# Mutating a helical minibinder against a Clostridium recombinase

The starting design is a 78-residue minibinder that lays two helices against its target and ends in a long acidic tail. The target is a Clostridium protein containing a resolvase/invertase-type recombinase catalytic domain, and the sequence here may be just one domain of it.

Target: METLNMITDKTIALYIRKEHNGENFSTGYGRLQWLRYELEEHEGRIKTFIDDTNEPLKLARLLEEILIGNIDVVLIWSIEDIDEYMFKHLALQCKEKKVSIISFCESYEWINEQVEIIAEKSK

Starting design: MSEKEKEKKLRRELVKRMREEAQKLVEEARKAGFSKEERTKLLNELMKIYEKLFHKIYRRFKHEDEEEEEEEEEEEED

Here is the predicted structure of the unmutated complex.
């Protein structure tokens, strides 16, 4: 986590999906604000991808950005914000492109274990 | 160190601690068989506790920042 703040050239994608349609990300509180706090000392580019509860359109856009090499790190709130099928795609593409996935709610080690499990299953 | 820098350093420490506690809570709740809904409730309560701490810290340093005219309400940290 601290190394992200010291790497000025890294582009971090912040991804979050609303837990329900009424969740308000403009209040200065809540899950999005905590992710912003994690990144407050990051000097590189931050791209923010926010999805509504029912449509992972911004996740699809994030996958495109990863594919073309525009993203170095993906920061999420929790693996459970992303449906299992879409996380499988994210994990495999991040592994291929050497993009780190970091979660606020899951340890880096645990996330990496999930990515490796997914990679083994798709061989 | 200016008062703004002291407040920021303390805020950074709280963010680190909240993250560490969230990760441990989620890990242990998963091991204990908690559902996604149950884990989300626990995380929300943890978040509320830390937001109240942020608010207290913000208030403690606010009177030292007499130049309030450009206060953007900088994502109030209740």
């Amino acid at each position: 986590m601290e190394t992200l703040n010291m790497i000025t050239d890294k582009t971090i994608a912040l991804y979050i999906r609303k837990e329900h349609n009424g969740e308000n990300f403009s209040t200065g509180y809540g899950r999005l604000q905590w992710l912003r706090y994690e990144l407050e000392e990051h000097e590189g580019r931050i791209k923010t991808f926010i999805d509504d509860t029912n449509e992972p359109l911004k996740l699809a856009r994030l996958l495109e950005e990863i594919l073309i090499g525009n993203i170095d790190v993906v920061l999420i709130w929790s693996i459970e914000d992303i449906d299992e099928y879409m996380f499988k795609h994210l994990a495999l593409q991040c592994k291929e492109k050497k993009v780190s996935i970091i979660s606020f709610c899951e340890s880096y080690e645990w996330i990496n274990e999930q990515v490796e499990i997914i990679a083994e299953k798709s061989k | 160190m200016s008062e703004k820098e002291k407040e920021k350093k303390l805020r950074r420490e709280l963010v680190k601690r909240m993250r560490e506690e969230a990760q441990k809570l989620v890990e242990e709740a998963r091991k204990a068989g908690f559902s996604k809904e149950e884990r989300t409730k626990l995380l929300n309560e943890l978040m509320k506790i830390y937001e109240k701490l942020f608010h207290k810290i913000y208030r403690r340093f606010k009177h030292e920042d007499e130049e309030e005219e450009e206060e953007e309400e900088e994502e109030e940290e209740d």

Every structure and every change in binding described here comes from computer prediction, with nothing measured in the lab.

On the binder's first helix, K8, R11, R12 and R19 form salt bridges with the target's E38, E40 and E41. Binder V15 and M18 rest on target W34, Q23 hydrogen-bonds to the backbone around target F104, and R30 pairs with target E80 and E106. The second helix brings K36 and R39 to target E80, and gathers M47, Y50, E51 and F54 around target W34.

Each variant is made from the best design so far and compared with it. Mutations always refer to the binder.

## R12→Y/R19→D/D78→M

Q: Is R12→Y/R19→D/D78→M tolerated without loss of predicted affinity?

A: No, predicted affinity falls sharply, and the model finds no convincing placement for the binder. R12 had paired with target E40 and R19 with target E38, while D78, in the tail, had no steady contact. Removing two salt bridges and putting an acid near E38 is a plausible cause, though the mutations cannot be judged separately.

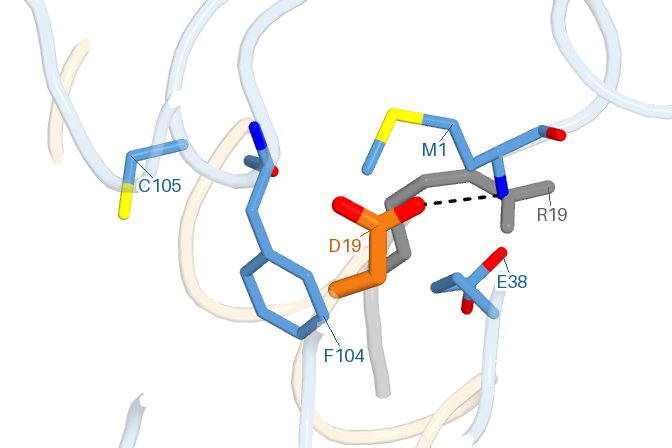
R19→D near target M1, E38 and F104, with the old side chain in gray, the new one in orange and target residues in blue. Only one of the repeated predictions is pictured each time, with dashes for its possible hydrogen bonds; some don't hold up in repeat predictions, and the text doesn't count them.

## M18→E/Q23→D/E77→D

Q: Would M18→E/Q23→D/E77→D make the binder better?

A: Probably not; it looks far worse, with no reliable bound arrangement. M18 had packed against target W34 and F104, and Q23 had hydrogen-bonded to the backbone of target S103, F104 and E106. E77 is a tail residue without a lasting partner. Negative charge likely suits neither the aromatic patch nor the neighborhood of E106, but either change could be responsible.

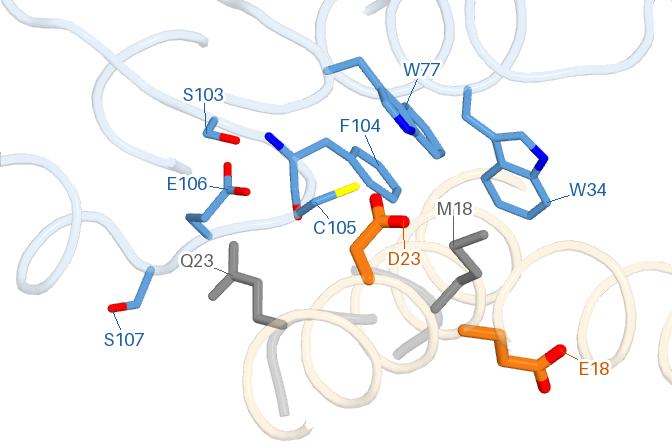
Q23→D and M18→E near target W34 and the S103–S107 stretch, with the variant laid onto the earlier design's pose.

## F54→V

Q: If F54→V went into the binder, would the modelled complex be more or less stable?

A: More stable, by the prediction, so this becomes the best design so far. On the second helix, F54 touched target W34 and Y37, whereas valine touches only W34. Binder L43 also leaves target C105. Fewer contacts do not explain a gain, though a compact side chain may sit more easily beside the target's rings.

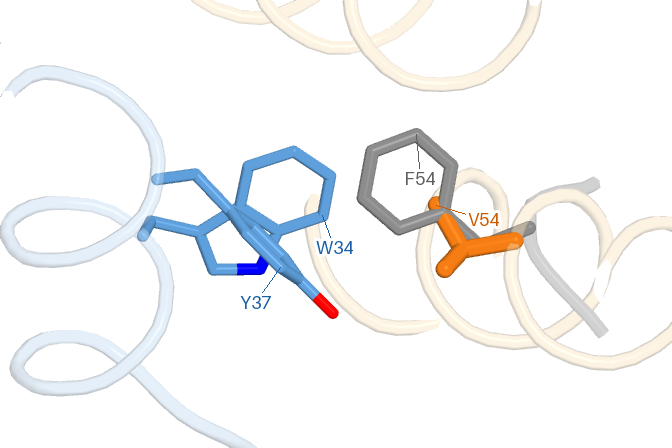
F54→V beside target W34 and Y37.

## V15→R

Q: Assuming the V15→R variant were built, would it beat the best design so far at binding the target?

A: Probably not; it is predicted to fall far short. V15 nestles against target W34, Y37 and E38. Arginine keeps the two rings and adds a backbone hydrogen bond to Y37 and a salt bridge to target E40. However, binder K8 loses its bridge to target E41, and binder R11 and R19 lose packing. The long side chain seems to disturb its neighbors more than its new bonds can repay.

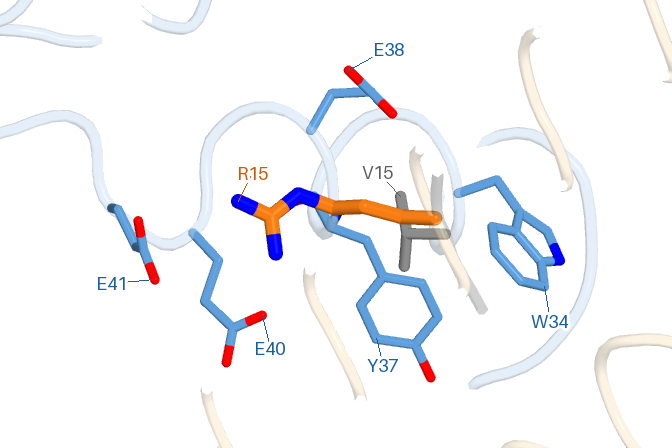
V15→R among target W34, Y37, E38, E40 and E41.

## V15→I/R30→V/E51→D

Q: Is the V15→I/R30→V/E51→D variant worth pursuing for binding?

A: No, it is predicted to bind much worse. I15 keeps target W34 and Y37 but loses E38. V30 gives up the arginine's salt bridges to target E80 and E106, along with its packing on target W110. D51 retains the hydrogen bonds to target W34 and the G30 backbone, but stops packing on W34. Position 30 loses the most, which makes it a suspect without singling it out.

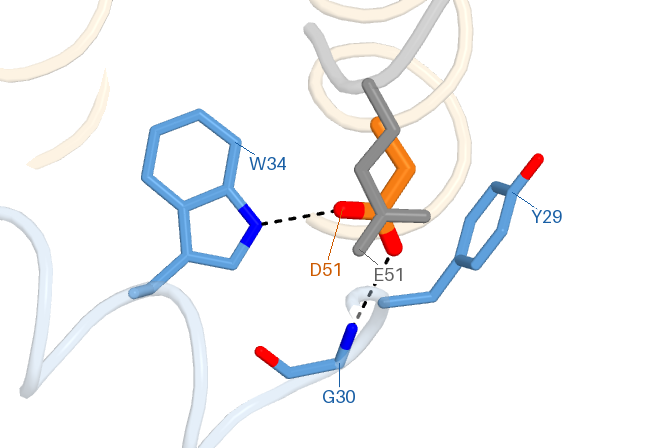
E51→D next to target Y29, G30 and W34.

## E75→F

Q: Is the E75→F variant predicted to bind the target more strongly?

A: No, it appears comparable, and the mutation is not kept. Neither side chain at this tail position holds on to the target, so the new ring has nothing to pack against. Elsewhere, binder L43 regains target C105 and binder M47 lets go of target W77, with no evident net effect.

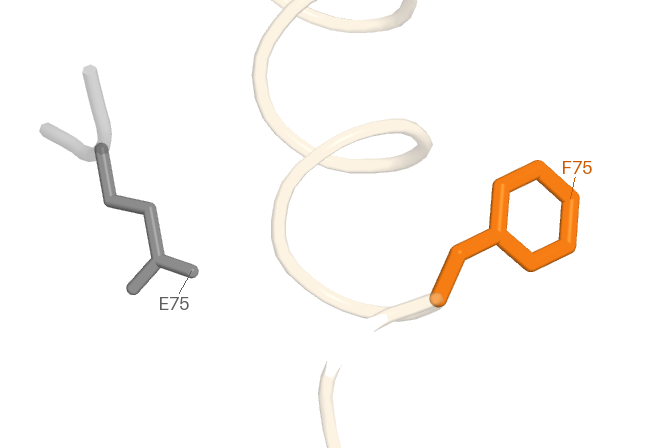
E75→F, with the old binder laid onto the new pose and no target residue close enough to draw.

## V15→W

Q: Does the design tolerate V15→W without losing predicted affinity?

A: No, the predicted loss is large, and the model can no longer dock the binder with confidence. The space that valine fills between target W34, Y37 and E38 is probably too tight for an indole. Together with the arginine result, this points to a size limit.

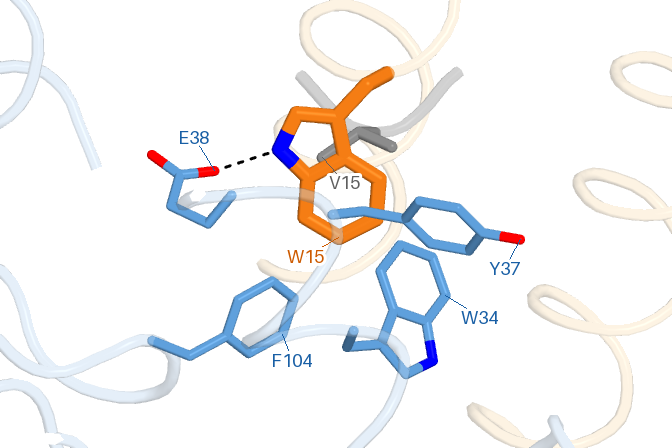
V15→W with target W34, Y37, E38 and F104.

## L14→N/V15→M/H55→Y

Q: Would L14→N/V15→M/H55→Y improve the binder?

A: Probably not; it looks much worse, and its position on the target becomes uncertain. L14 only grazed target W34, and H55 only brushed target Y29, while V15 was well packed. Another longer side chain at 15 fits the crowding explanation, although the other two mutations may contribute.

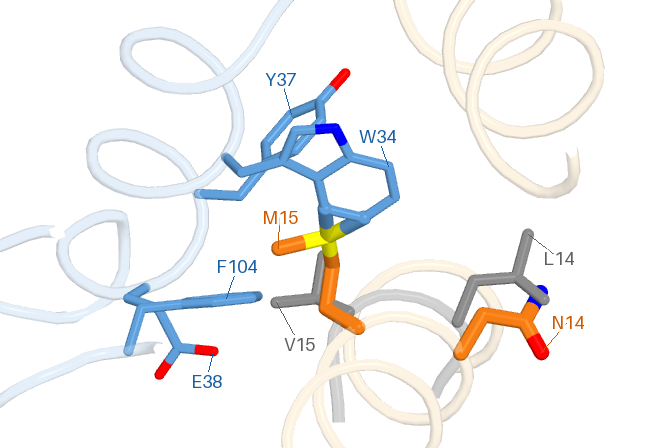
V15→M and L14→N near target W34, Y37, E38 and F104.

## Q23→L

Q: With Q23→L in the binder, would the modelled complex be more or less stable?

A: Far less stable in the prediction, which yields no trustworthy pose. In the best design so far, Q23 hydrogen-bonds to the backbone of target F104 and E106 and lies against C105. Leucine is similar in size but has no polar group. This suggests that the target loop needs the glutamine's amide, and that filling the space is not enough.

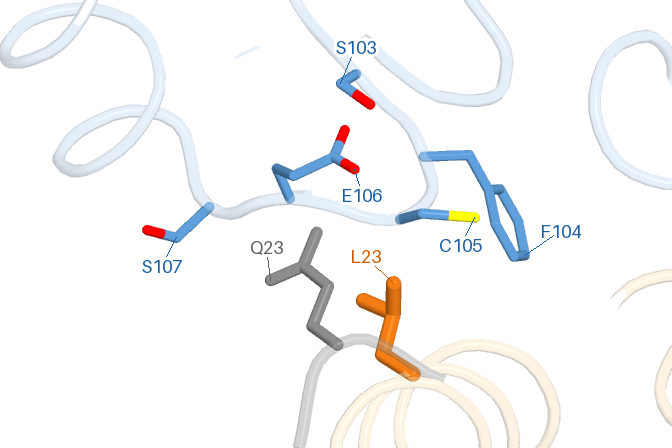
Q23→L against the target loop from S103 to S107.

## E51→N

Q: If the E51→N variant were built, would it outdo the best design so far at binding?

A: Probably not; they are predicted to be even, so E51 stays. Asparagine still packs on target Y29 and hydrogen-bonds to target W34, though it no longer packs on that ring. Its backbone partner switches from target G30 to Y29. The position appears to need hydrogen bonding more than negative charge.

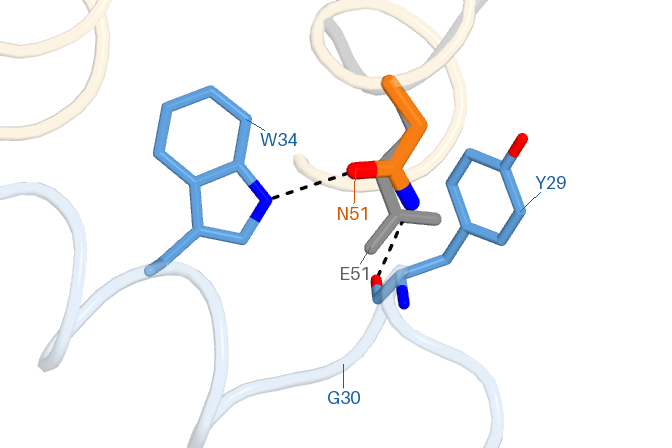
E51→N beside target Y29, G30 and W34.

## K36→F

Q: Is K36→F worth pursuing for binding?

A: No, it is predicted to bind worse. Early in the second helix, K36 hydrogen-bonds to the backbone of target E80, although it also sits near the like charge of target R17. Phenylalanine removes that possible repulsion and still packs on E80, but cannot make the hydrogen bond. Binder R30 also loses its salt bridges to target E80 and E106, so the cost seems to spread through a polar network.

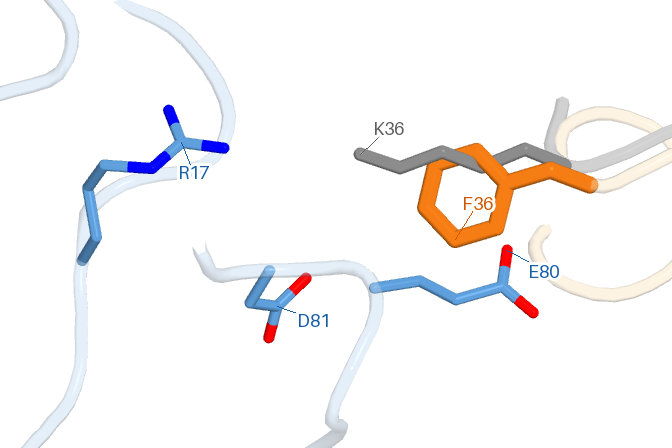
K36→F near target R17, E80 and D81.

## E74→R

Q: Is the E74→R variant predicted to bind more tightly?

A: No, it appears comparable and is set aside. Even with the charge reversed, this tail position finds no steady partner on the target. A positive charge apparently does little unless it is held near an acid.

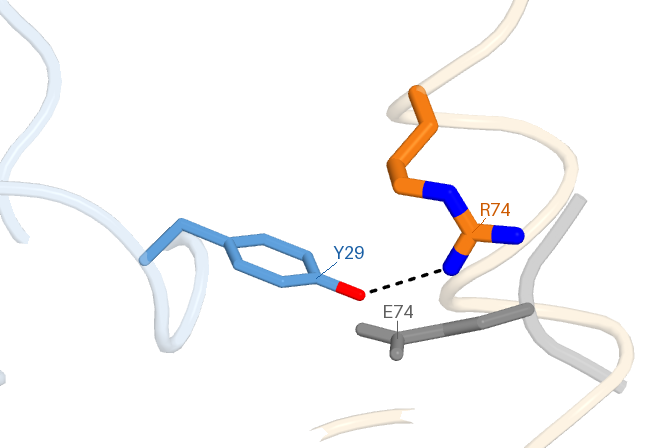
E74→R with target Y29, the old binder laid onto the new pose.

## R19→Y

Q: Is R19→Y tolerated with predicted affinity intact?

A: No, predicted affinity drops steeply. R19 had a salt bridge to target E38 and packed on target M1 and F104. Tyrosine instead meets target W77, and the binder shifts. The bridges from binder K8 to target E41 and from binder R30 to target E80 also disappear. The arginine probably helps fix the first helix in place, which would fit the earlier aspartate variant too.

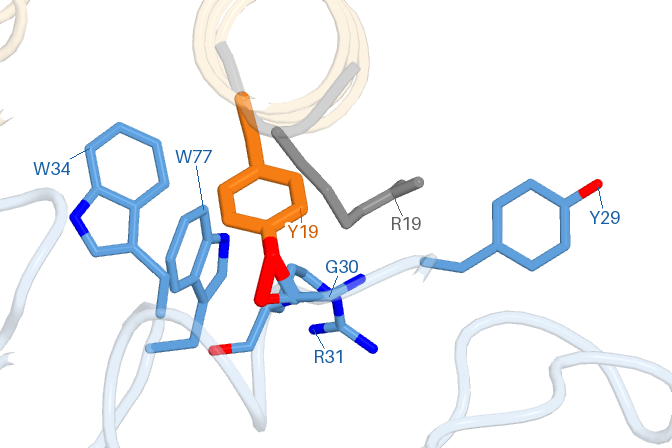
R19→Y with target Y29, G30, R31, W34 and W77, the old binder laid onto the new pose.

## V15→Y/R30→Q/E51→R

Q: Would V15→Y/R30→Q/E51→R make for a better binder?

A: Probably not; it looks far worse, and no dependable complex emerges. Tyrosine brings bulk to the snug site by target W34 and Y37. Glutamine removes the charge that paired with target E80 and E106, and arginine replaces a hydrogen-bond acceptor for W34 with a donor. Any of these could account for the drop.

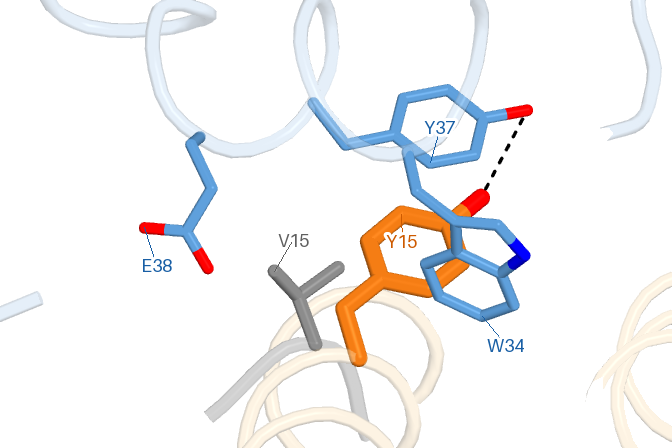
V15→Y among target W34, Y37 and E38.

## R11→K/A22→R/Q23→S

Q: If R11→K/A22→R/Q23→S went in, would the modelled complex gain or lose stability?

A: It is predicted to lose a great deal, leaving the binding mode unresolved. R11 had packed on target Y37 and paired with target E40, and lysine at least preserves its charge. A22 sat against target F104, where arginine may not fit. Serine is likely too short to reproduce Q23's bonds to the target backbone. Their separate effects are unknown.

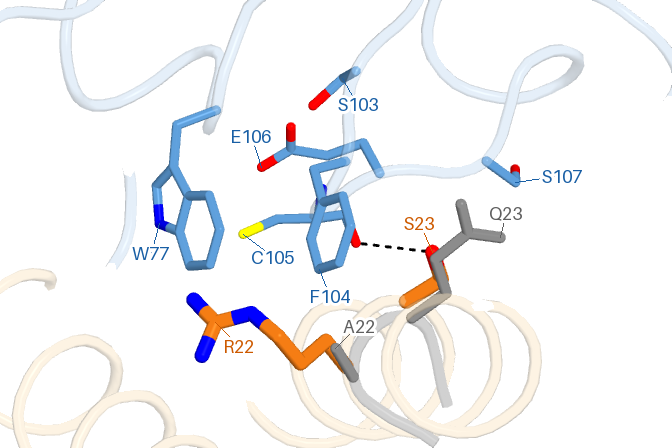
Q23→S and A22→R near target W77 and the S103–S107 stretch.

## M18→H/E51→D/D78→Q

Q: Assuming the M18→H/E51→D/D78→Q variant were built, would it bind better than the best design so far?

A: Most likely, yes, according to the prediction, and all three mutations carry forward. H18 packs on target W34 and F104 as methionine did, now with a ring. D51 keeps the hydrogen bonds to target W34 and the G30 backbone, while the tail's Q78 stays free.

Elsewhere, binder N44 gains a hydrogen bond to target E19, V54 reaches target Y29, and L43 returns to target C105, though R30 loses its packing on target E106. The second helix may be seated better, but no single mutation can take the credit. Since D51 works here, the earlier V15→I/R30→V/E51→D loss more likely came from its companions.

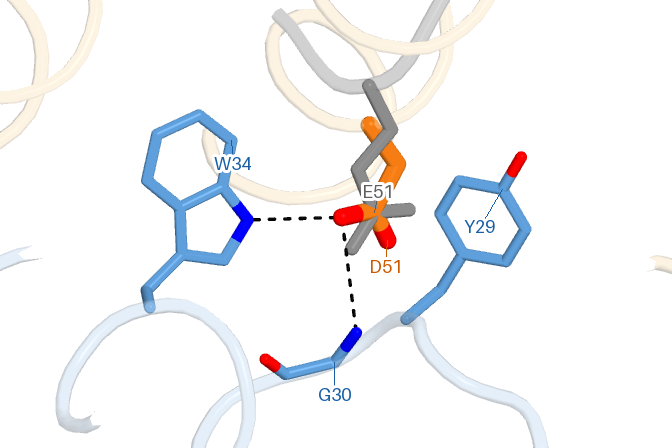
E51→D alongside target Y29, G30 and W34.

## K16→R/V26→T/E75→Q

Q: Is the K16→R/V26→T/E75→Q variant worth pursuing for binding?

A: Not for binding; the prediction is about unchanged, and these mutations are left out. Positions 16 and 75 have no steady target contact before or after. V26 only skimmed target C105 and E106, and threonine adds a hydrogen bond to the C105 backbone. Binder R30 meanwhile loses its salt bridge to E106, so the two changes may cancel.

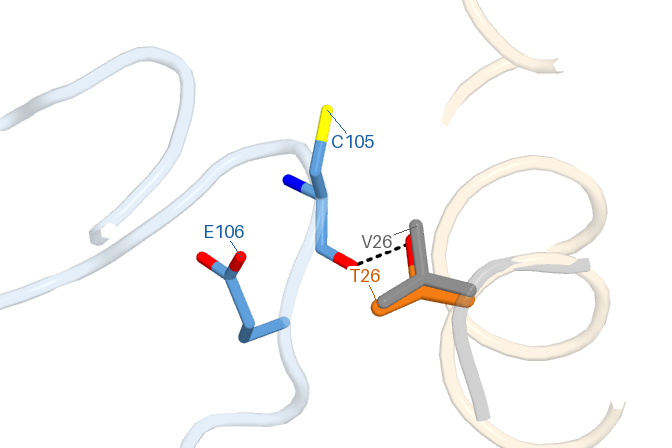
V26→T beside target C105 and E106.

## The final design

The best design overall carries M18→H/E51→D/F54→V/D78→Q. It is predicted to bind far better than the start, and the model is confident about its interface.

Final design: MSEKEKEKKLRRELVKRHREEAQKLVEEARKAGFSKEERTKLLNELMKIYDKLVHKIYRRFKHEDEEEEEEEEEEEEQ

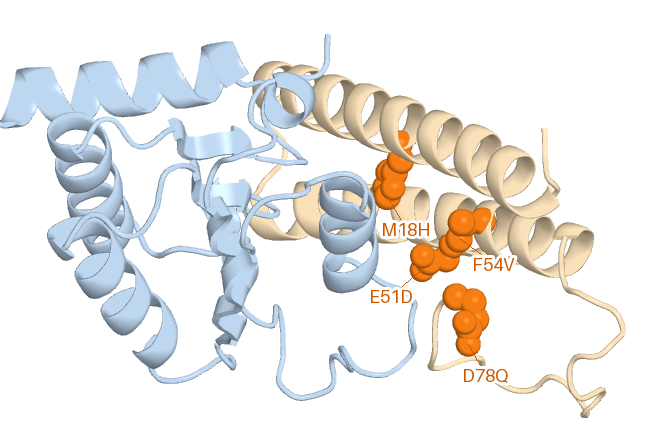
The whole final complex, with the target in pale blue, the binder in pale orange and the side chains that differ from the start as orange spheres.

## What this target wants from a binder

The predictions favor close packing around target W34, supplied by binder V15, H18, M47, Y50 and V54. Compact side chains suit two of these positions: valine beats phenylalanine at 54, and every variant with something larger than valine at 15 fares much worse. Position 51 favors a hydrogen-bond acceptor for W34, and glutamate, aspartate and asparagine can all serve.

Around that patch, the predictions favor positive side chains facing the target's acids. Binder K8, R11, R12 and R19 meet target E38, E40 and E41, while binder R30, K36 and R39 gather at target E80, with R30 also reaching E106. Between these groups, glutamine at 23 bonds to the backbone of the target's S103–E106 stretch, with a small alanine at 22 against F104.

The changes to avoid, by these predictions, are bulk at 15, loss of the amide at 23, and aromatic replacements for R19 or K36. Removing R12 or R30 also looks risky, although those were only changed alongside other residues. Single mutations in the acidic tail leave predicted binding about where it was.